Designing a nanobody against Spo0A

The target is sporulation initiation factor Spo0A from an unclassified Clostridium, possibly a single domain of it.

Target sequence: MKTAKKVEHLIRRLGANGSYIGFHFTVAAVTKSIKDRRLLLYITKGVYLEVALENNTTVKCVERDIRTVIEVIWKYGDRELLNLVAGRELKEKPNNREFIDMLARFVEEEEPESRDAAITEADIKEDIKEADIKEDP

Starting nanobody, numbered sequentially along the chain: QVKLEESGGGLVQAGRSLRLSCAASEHTFRRYTLGWFRQAPGKERESVAVIRSPSGSTSYADSVKGRFTISRDNAKKTLYLQMNSLKPEDTAVYYCAAKGVFDDEFSSWGQGTQVTVSS

This is the structural model for those sequences.
Amino acid sequence: MKTAKKVEHLIRRLGANGSYIGFHFTVAAVTKSIKDRRLLLYITKGVYLEVALENNTTVKCVERDIRTVIEVIWKYGDRELLNLVAGRELKEKPNNREFIDMLARFVEEEEPESRDAAITEADIKEDIKEADIKEDP
Amino acid sequence: QVKLEESGGGLVQAGRSLRLSCAASEHTFRRYTLGWFRQAPGKERESVAVIRSPSGSTSYADSVKGRFTISRDNAKKTLYLQMNSLKPEDTAVYYCAAKGVFDDEFSSWGQGTQVTVSS
Repeated sequence: MKTAKKVEHLIRRLGANGSYIGFHFTVAAVTKSIKDRRLLLYITKGVYLEVALENNTTVKCVERDIRTVIEVIWKYGDRELLNLVAGRELKEKPNNREFIDMLARFVEEEEPESRDAAITEADIKEDIKEADIKEDP
Repeated sequence: QVKLEESGGGLVQAGRSLRLSCAASEHTFRRYTLGWFRQAPGKERESVAVIRSPSGSTSYADSVKGRFTISRDNAKKTLYLQMNSLKPEDTAVYYCAAKGVFDDEFSSWGQGTQVTVSS
């Protein structure tokens, strides 16, 4: 199953679907963050911007619509599954970054070959180097 | 796909007990819904017991309720089936199976272990 389909399946299991405007934005944001974690480090200019450009919308709309999906999941969704995905019992609603990060991690761990290779020291060092250049003003 | 290996089968007298184990290789073991299935000669494979993730809820076939207990040890990545008050009708190859978060049905299966109950 393709990564994006796994992400979509998980979000449906959590309690959101295509009737929510932000559903597809959320799937895209998580999928992009699996492929390139640096996009999540720079959430506004990284993952939100990429999703906004692909969908002819704004960063503000992407942020808001993802936040709405997370709120629906928190209020009406499968909390036990959400806690499993988080790896802990959540005491409060996760923000957008936290939610995208924990879903990305969960899906990555379910991909055996990619999971083993992706957690190498090289990946960590590369992210730190890129973040230092791009985020440090 | 998680790799599964059953053990603990064998020949046992009716009325006695047997414990099956199923070892898994995945560090994400706790995420899987797990089950025991069995297939007697000339019959279709049937569900015996299921333990669901993340809830931990269990379900049993009517023919084994009160006699069999499914359990799991996430630290040891092992699924168990405690089989008490065994009957000749319980004779079958027993399979462990796993269903991941992204699966609609059980997709990973062990090779099976034979349980034979003599009268």

All structures here, and the effect of every mutation, are computed predictions rather than measurements.

What happens when the starting nanobody, our first reference, receives R31V in CDR1?

Result: The design comes out far behind in the prediction. In the reference, R31 lies against the target's L84, F106 and E109, hydrogen bonds to the F106 backbone, and forms salt bridges with E109 and E110. With valine, no reliable binding arrangement emerges, probably because this short, uncharged side chain has neither arginine's reach nor its polar tip.

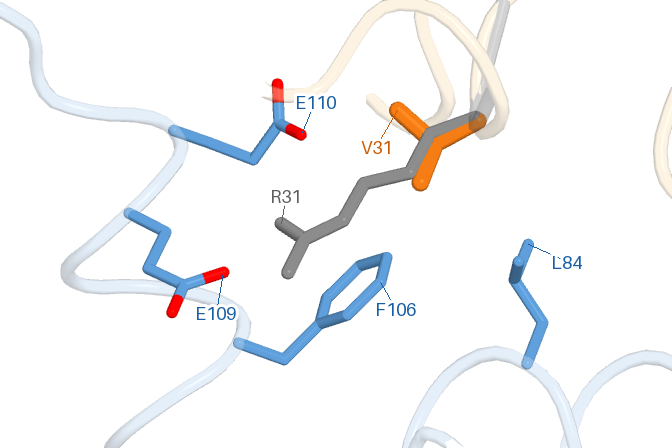
R31V in the reference pose near target L84, F106, E109 and E110, with the old side chain gray, the new one orange and target residues blue. These views use one predicted model apiece and draw its polar contacts as dashes; the text goes by what most predictions agree on, which may be fewer bonds.

How does the nanobody respond to E26D in CDR1, S55Y in CDR2 and D103W in CDR3 together?

Result: It comes out behind, with no dependable pose. E26 originally forms a salt bridge with target R115, while S55 only grazes target E80 and D103 grazes H9. Aspartate shortens the acid's reach, and the aromatic rings add bulk at the margins, but their effects cannot be separated.

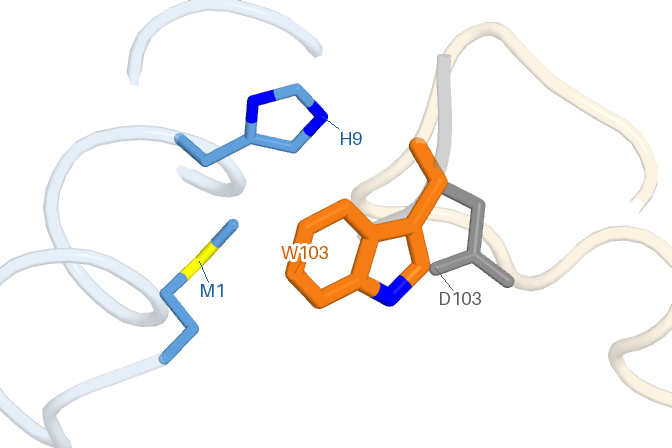
D103W in the reference pose, with target M1 and H9.

What about P54F in CDR2?

Result: The prediction is about level, so the reference stays. P54 rests on the target's helical E80 and L84, whereas phenylalanine meets N83, L84 and R88 in a shifted pose. The binder's R52 gains a salt bridge with E80, and S55 packs and hydrogen bonds there. Meanwhile R31 leaves L84, and V101 loses its backbone hydrogen bond to target H9. Gains and losses seem to cancel.

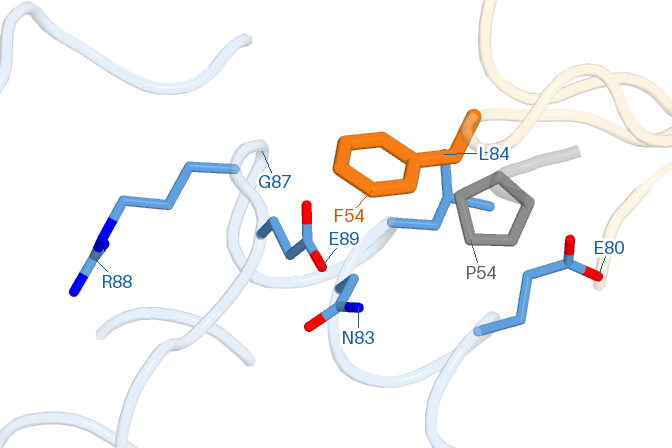
P54F in the new pose, with target residues including E80, N83, L84 and R88.

How does F102Q in CDR3 fare?

Result: It falls far behind, and the complex becomes uncertain. F102 sits against the target's K6, H9, F106 and E110. Polar, flexible glutamine is probably a poor substitute for a flat ring that can cover both aromatic neighbors and the carbon stems of charged ones.

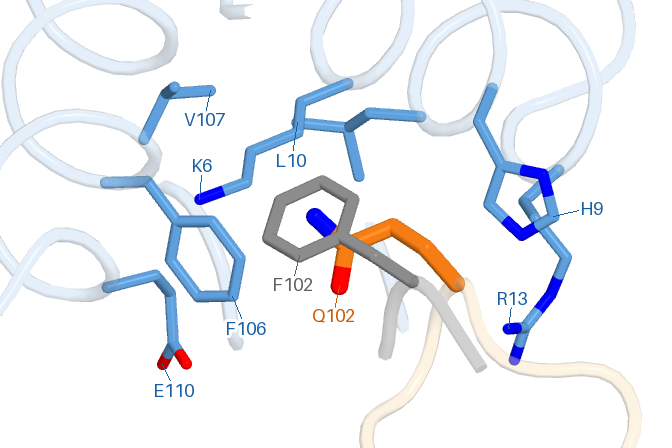
F102Q in the reference pose, with target residues including K6, H9, F106 and E110.

What does R31P do in CDR1?

Result: This design also comes out far behind, without a trustworthy pose. Like valine, proline cannot supply arginine's salt bridges to target E109 and E110 or its reach toward F106. It also constrains the backbone, though the valine outcome suggests that losing arginine is explanation enough.

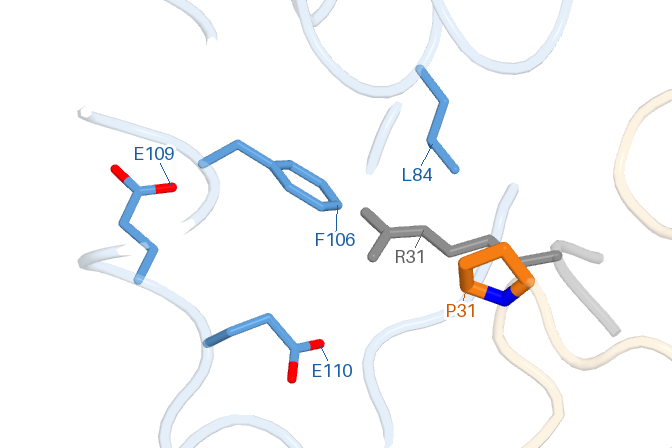
R31P, with target L84, F106, E109 and E110.

Suppose CDR1 takes H27F, R31L and Y32F at once?

Result: The prediction puts it far behind and finds no convincing pose. These mutations remove the group through which H27 hydrogen bonds to target R115, the charge of R31, and the hydroxyl of Y32, a residue that just brushes target E110. Losing R31 is a plausible cause, but it is not isolated here.

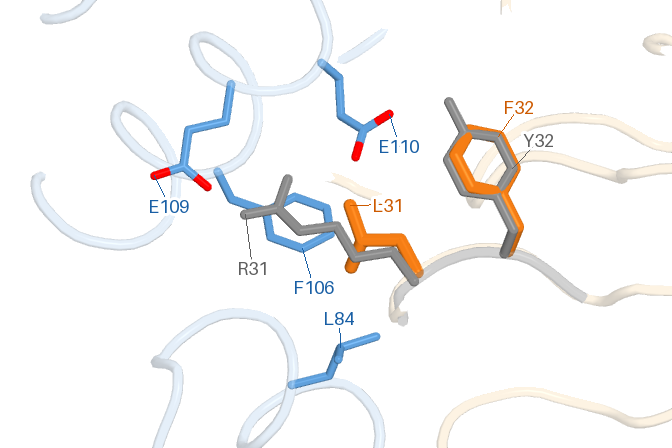
R31L and Y32F in the reference pose, with target L84, F106, E109 and E110.

What follows from D104P in CDR3?

Result: The design comes out ahead and becomes the reference. D104 hardly reaches target H9, and proline makes no lasting target contact, although the pose shifts. Contacts do not explain the gain. Proline might steady the loop, or removing a negative charge might help near an acidic surface.

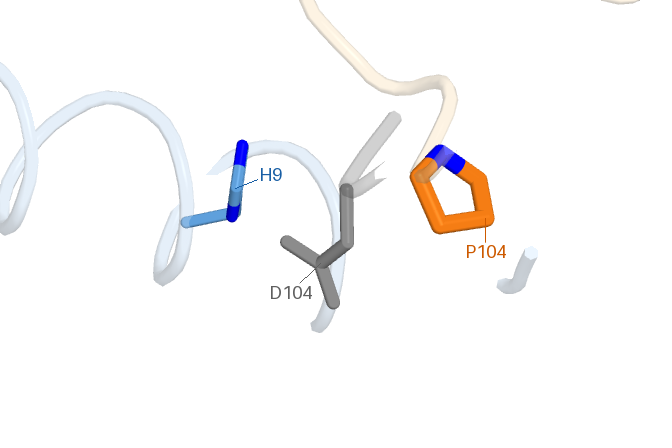
D104P, with target H9.

With P104 in place, what does V101F in CDR3 do?

Result: It comes out ahead, and the reference now carries both mutations. V101 touches target F106 and hydrogen bonds through its backbone to H9 and R13. In a shifted pose, phenylalanine instead nestles against the helical L10, R13, L81 and F106, while the binder's F102 gains contact with V107. The larger ring appears to fill a mostly hydrophobic patch that valine only partly covers.

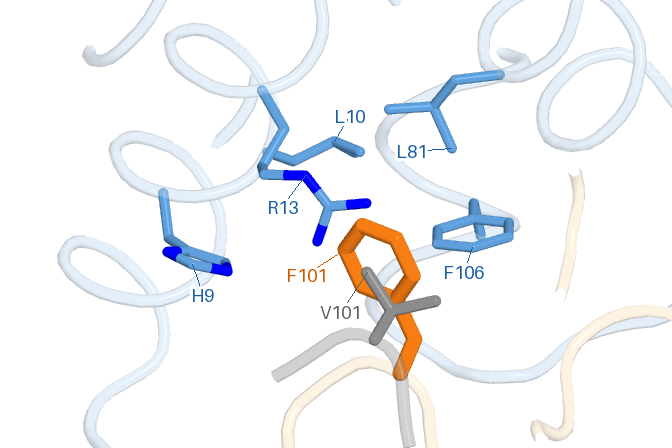
V101F, with target H9, L10, R13, L81 and F106.

How does S55A in CDR2 compare?

Result: The two designs are about level, and the reference is unchanged. Serine and alanine both just skim target E80, so the hydroxyl seems to contribute little in this pose.

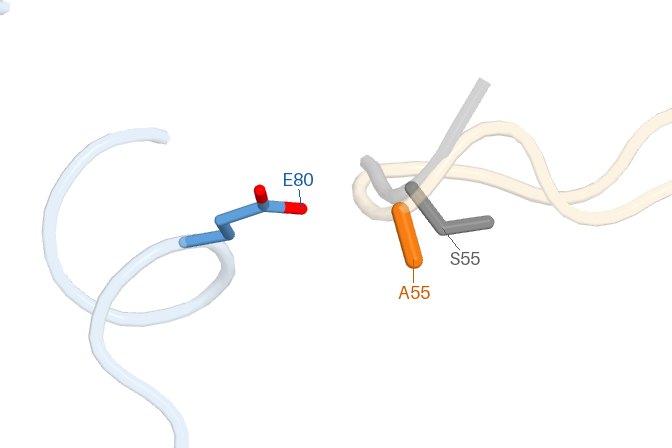
S55A, with target E80.

And T33S in CDR1?

Result: Again the prediction is roughly even, and the mutation is not kept. Neither residue contacts the target consistently. The binder's R31 stops packing against target E109, apparently at little cost.

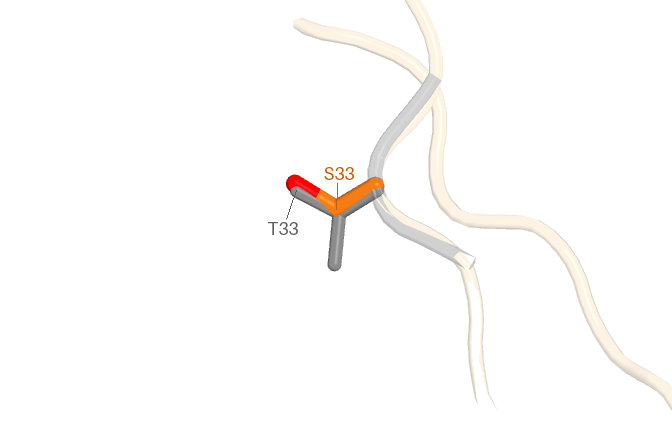
T33S, with no target residue close enough to draw.

What if H27R in CDR1, S55N in CDR2 and F101L in CDR3 are combined?

Result: The combination comes out behind. Positions 27 and 55 remain marginal, near target E109 and E80 respectively. Leucine at 101 keeps contact with F106 but gives up L10, R13 and L81, the pose shifts, and the binder's F102 loses V107. Poorer filling of that patch is the likeliest cause, although F101L is not tested alone.

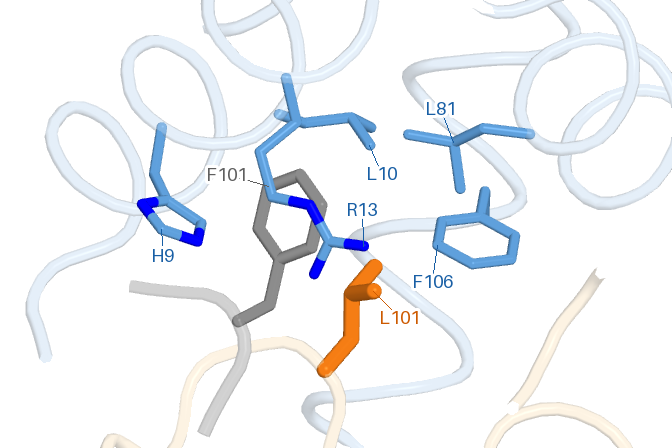
F101L, with target H9, L10, R13, L81 and F106.

Where do R31Y in CDR1, S53N in CDR2 and F101H in CDR3 lead?

Result: The design lands far behind, with no reliable placement on the target. In the reference, R31 contacts target F106 and E109, S53 grazes L84, and F101 occupies the hydrophobic patch. Tyrosine removes a positive charge, and histidine is smaller and more polar than phenylalanine. Either could hurt, and a role for asparagine cannot be excluded.

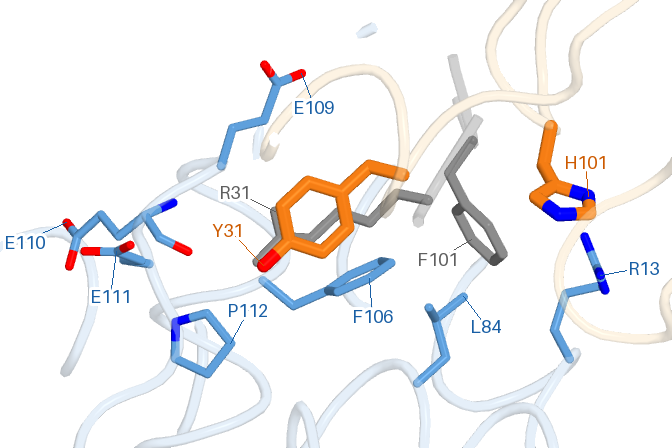
F101H and R31Y in the reference pose, with target residues including R13, L84, F106 and E109.

What comes of H27R in CDR1 with S53I and S55A in CDR2?

Result: This design comes out ahead, and all three mutations join the reference. Isoleucine settles against target L84, which serine only brushed. The binder's R30 gains a hydrogen bond to the L84 backbone, while R31 loses its bond to the F106 backbone. Position 27 trades a faint contact with E109 for one with E111, and position 55 still skims E80. Hydrophobic packing by I53 is an appealing explanation, especially as S55A alone changes little, but arginine's charge near the acidic loop may also help.

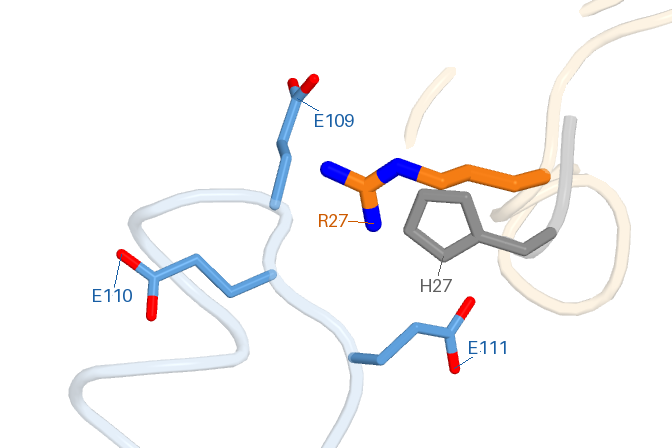
H27R, with target E109, E110 and E111.

How does this reference respond to P54T in CDR2?

Result: The design drops far behind. P54 now lies against target E80, L81 and L84. Threonine retains only E80, and the binder's R30 loses its hydrogen bond to L84. Since phenylalanine is tolerated in an earlier background, the cause may be lost nonpolar coverage as much as lost rigidity.

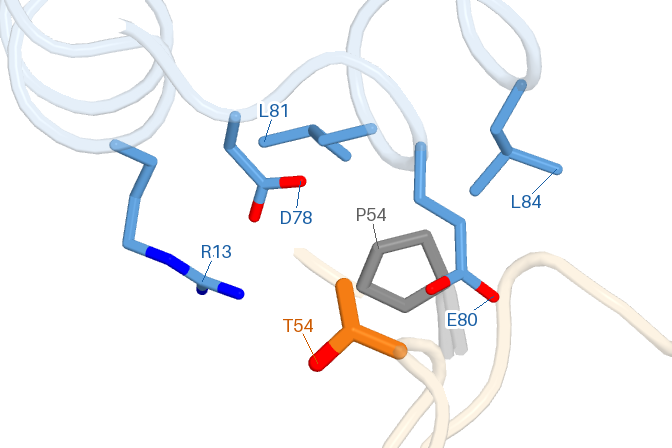
P54T, with target R13, D78, E80, L81 and L84.

What happens with I53V, P54A and A55S together in CDR2?

Result: They come out far behind, leaving the reference in place. Valine loses steady contact with the target, alanine at 54 keeps only L84, and serine still grazes E80. The pose shifts, with the binder's R31 regaining its hydrogen bond to F106 and R30 losing its bond to L84. Shrinking neighboring nonpolar side chains probably uncovers the helix, though no single mutation can be blamed.

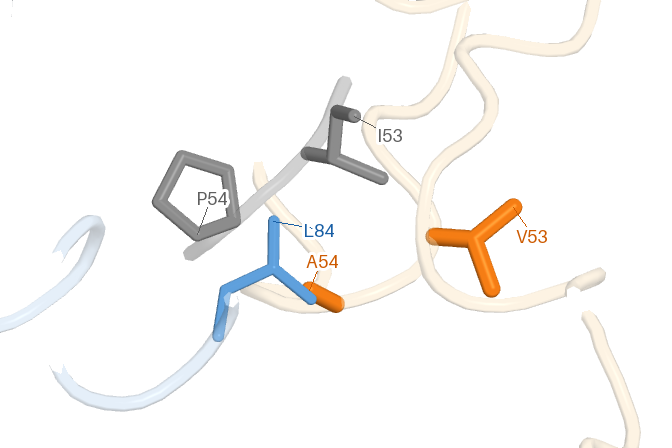
P54A and I53V in the new pose, with target L84.

The best design overall carries H27R, S53I, S55A, V101F and D104P. It comes out far ahead of the start, with a confidently predicted interface.

Its sequence: QVKLEESGGGLVQAGRSLRLSCAASERTFRRYTLGWFRQAPGKERESVAVIRIPAGSTSYADSVKGRFTISRDNAKKTLYLQMNSLKPEDTAVYYCAAKGFFDPEFSSWGQGTQVTVSS

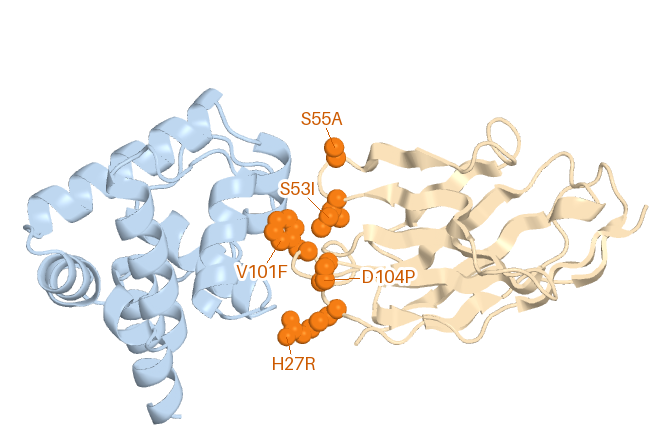
The whole final complex, with the target pale blue, the binder pale orange and side chains that differ from the start as orange spheres.

The predictions favor phenylalanines at binder positions 101 and 102, covering the target's helical surface around H9, L10 and F106, with F101 extending to R13 and L81 and F102 to K6 and V107. In CDR2 they favor nonpolar packing, with I53 on target L84 and P54 across E80, L81 and L84. In CDR1 they favor arginine at 31, which ends up against target F106 and hydrogen bonded to the E110 backbone, supported by T28 on E109 and R30 at the L84 backbone. Proline at 104 is favored without steady target contact, while positions 33 and 55 tolerate small changes. The modelled outcomes argue against replacing R31, putting smaller or more polar residues at 101 and 102, or reducing the nonpolar coverage at 53 and 54.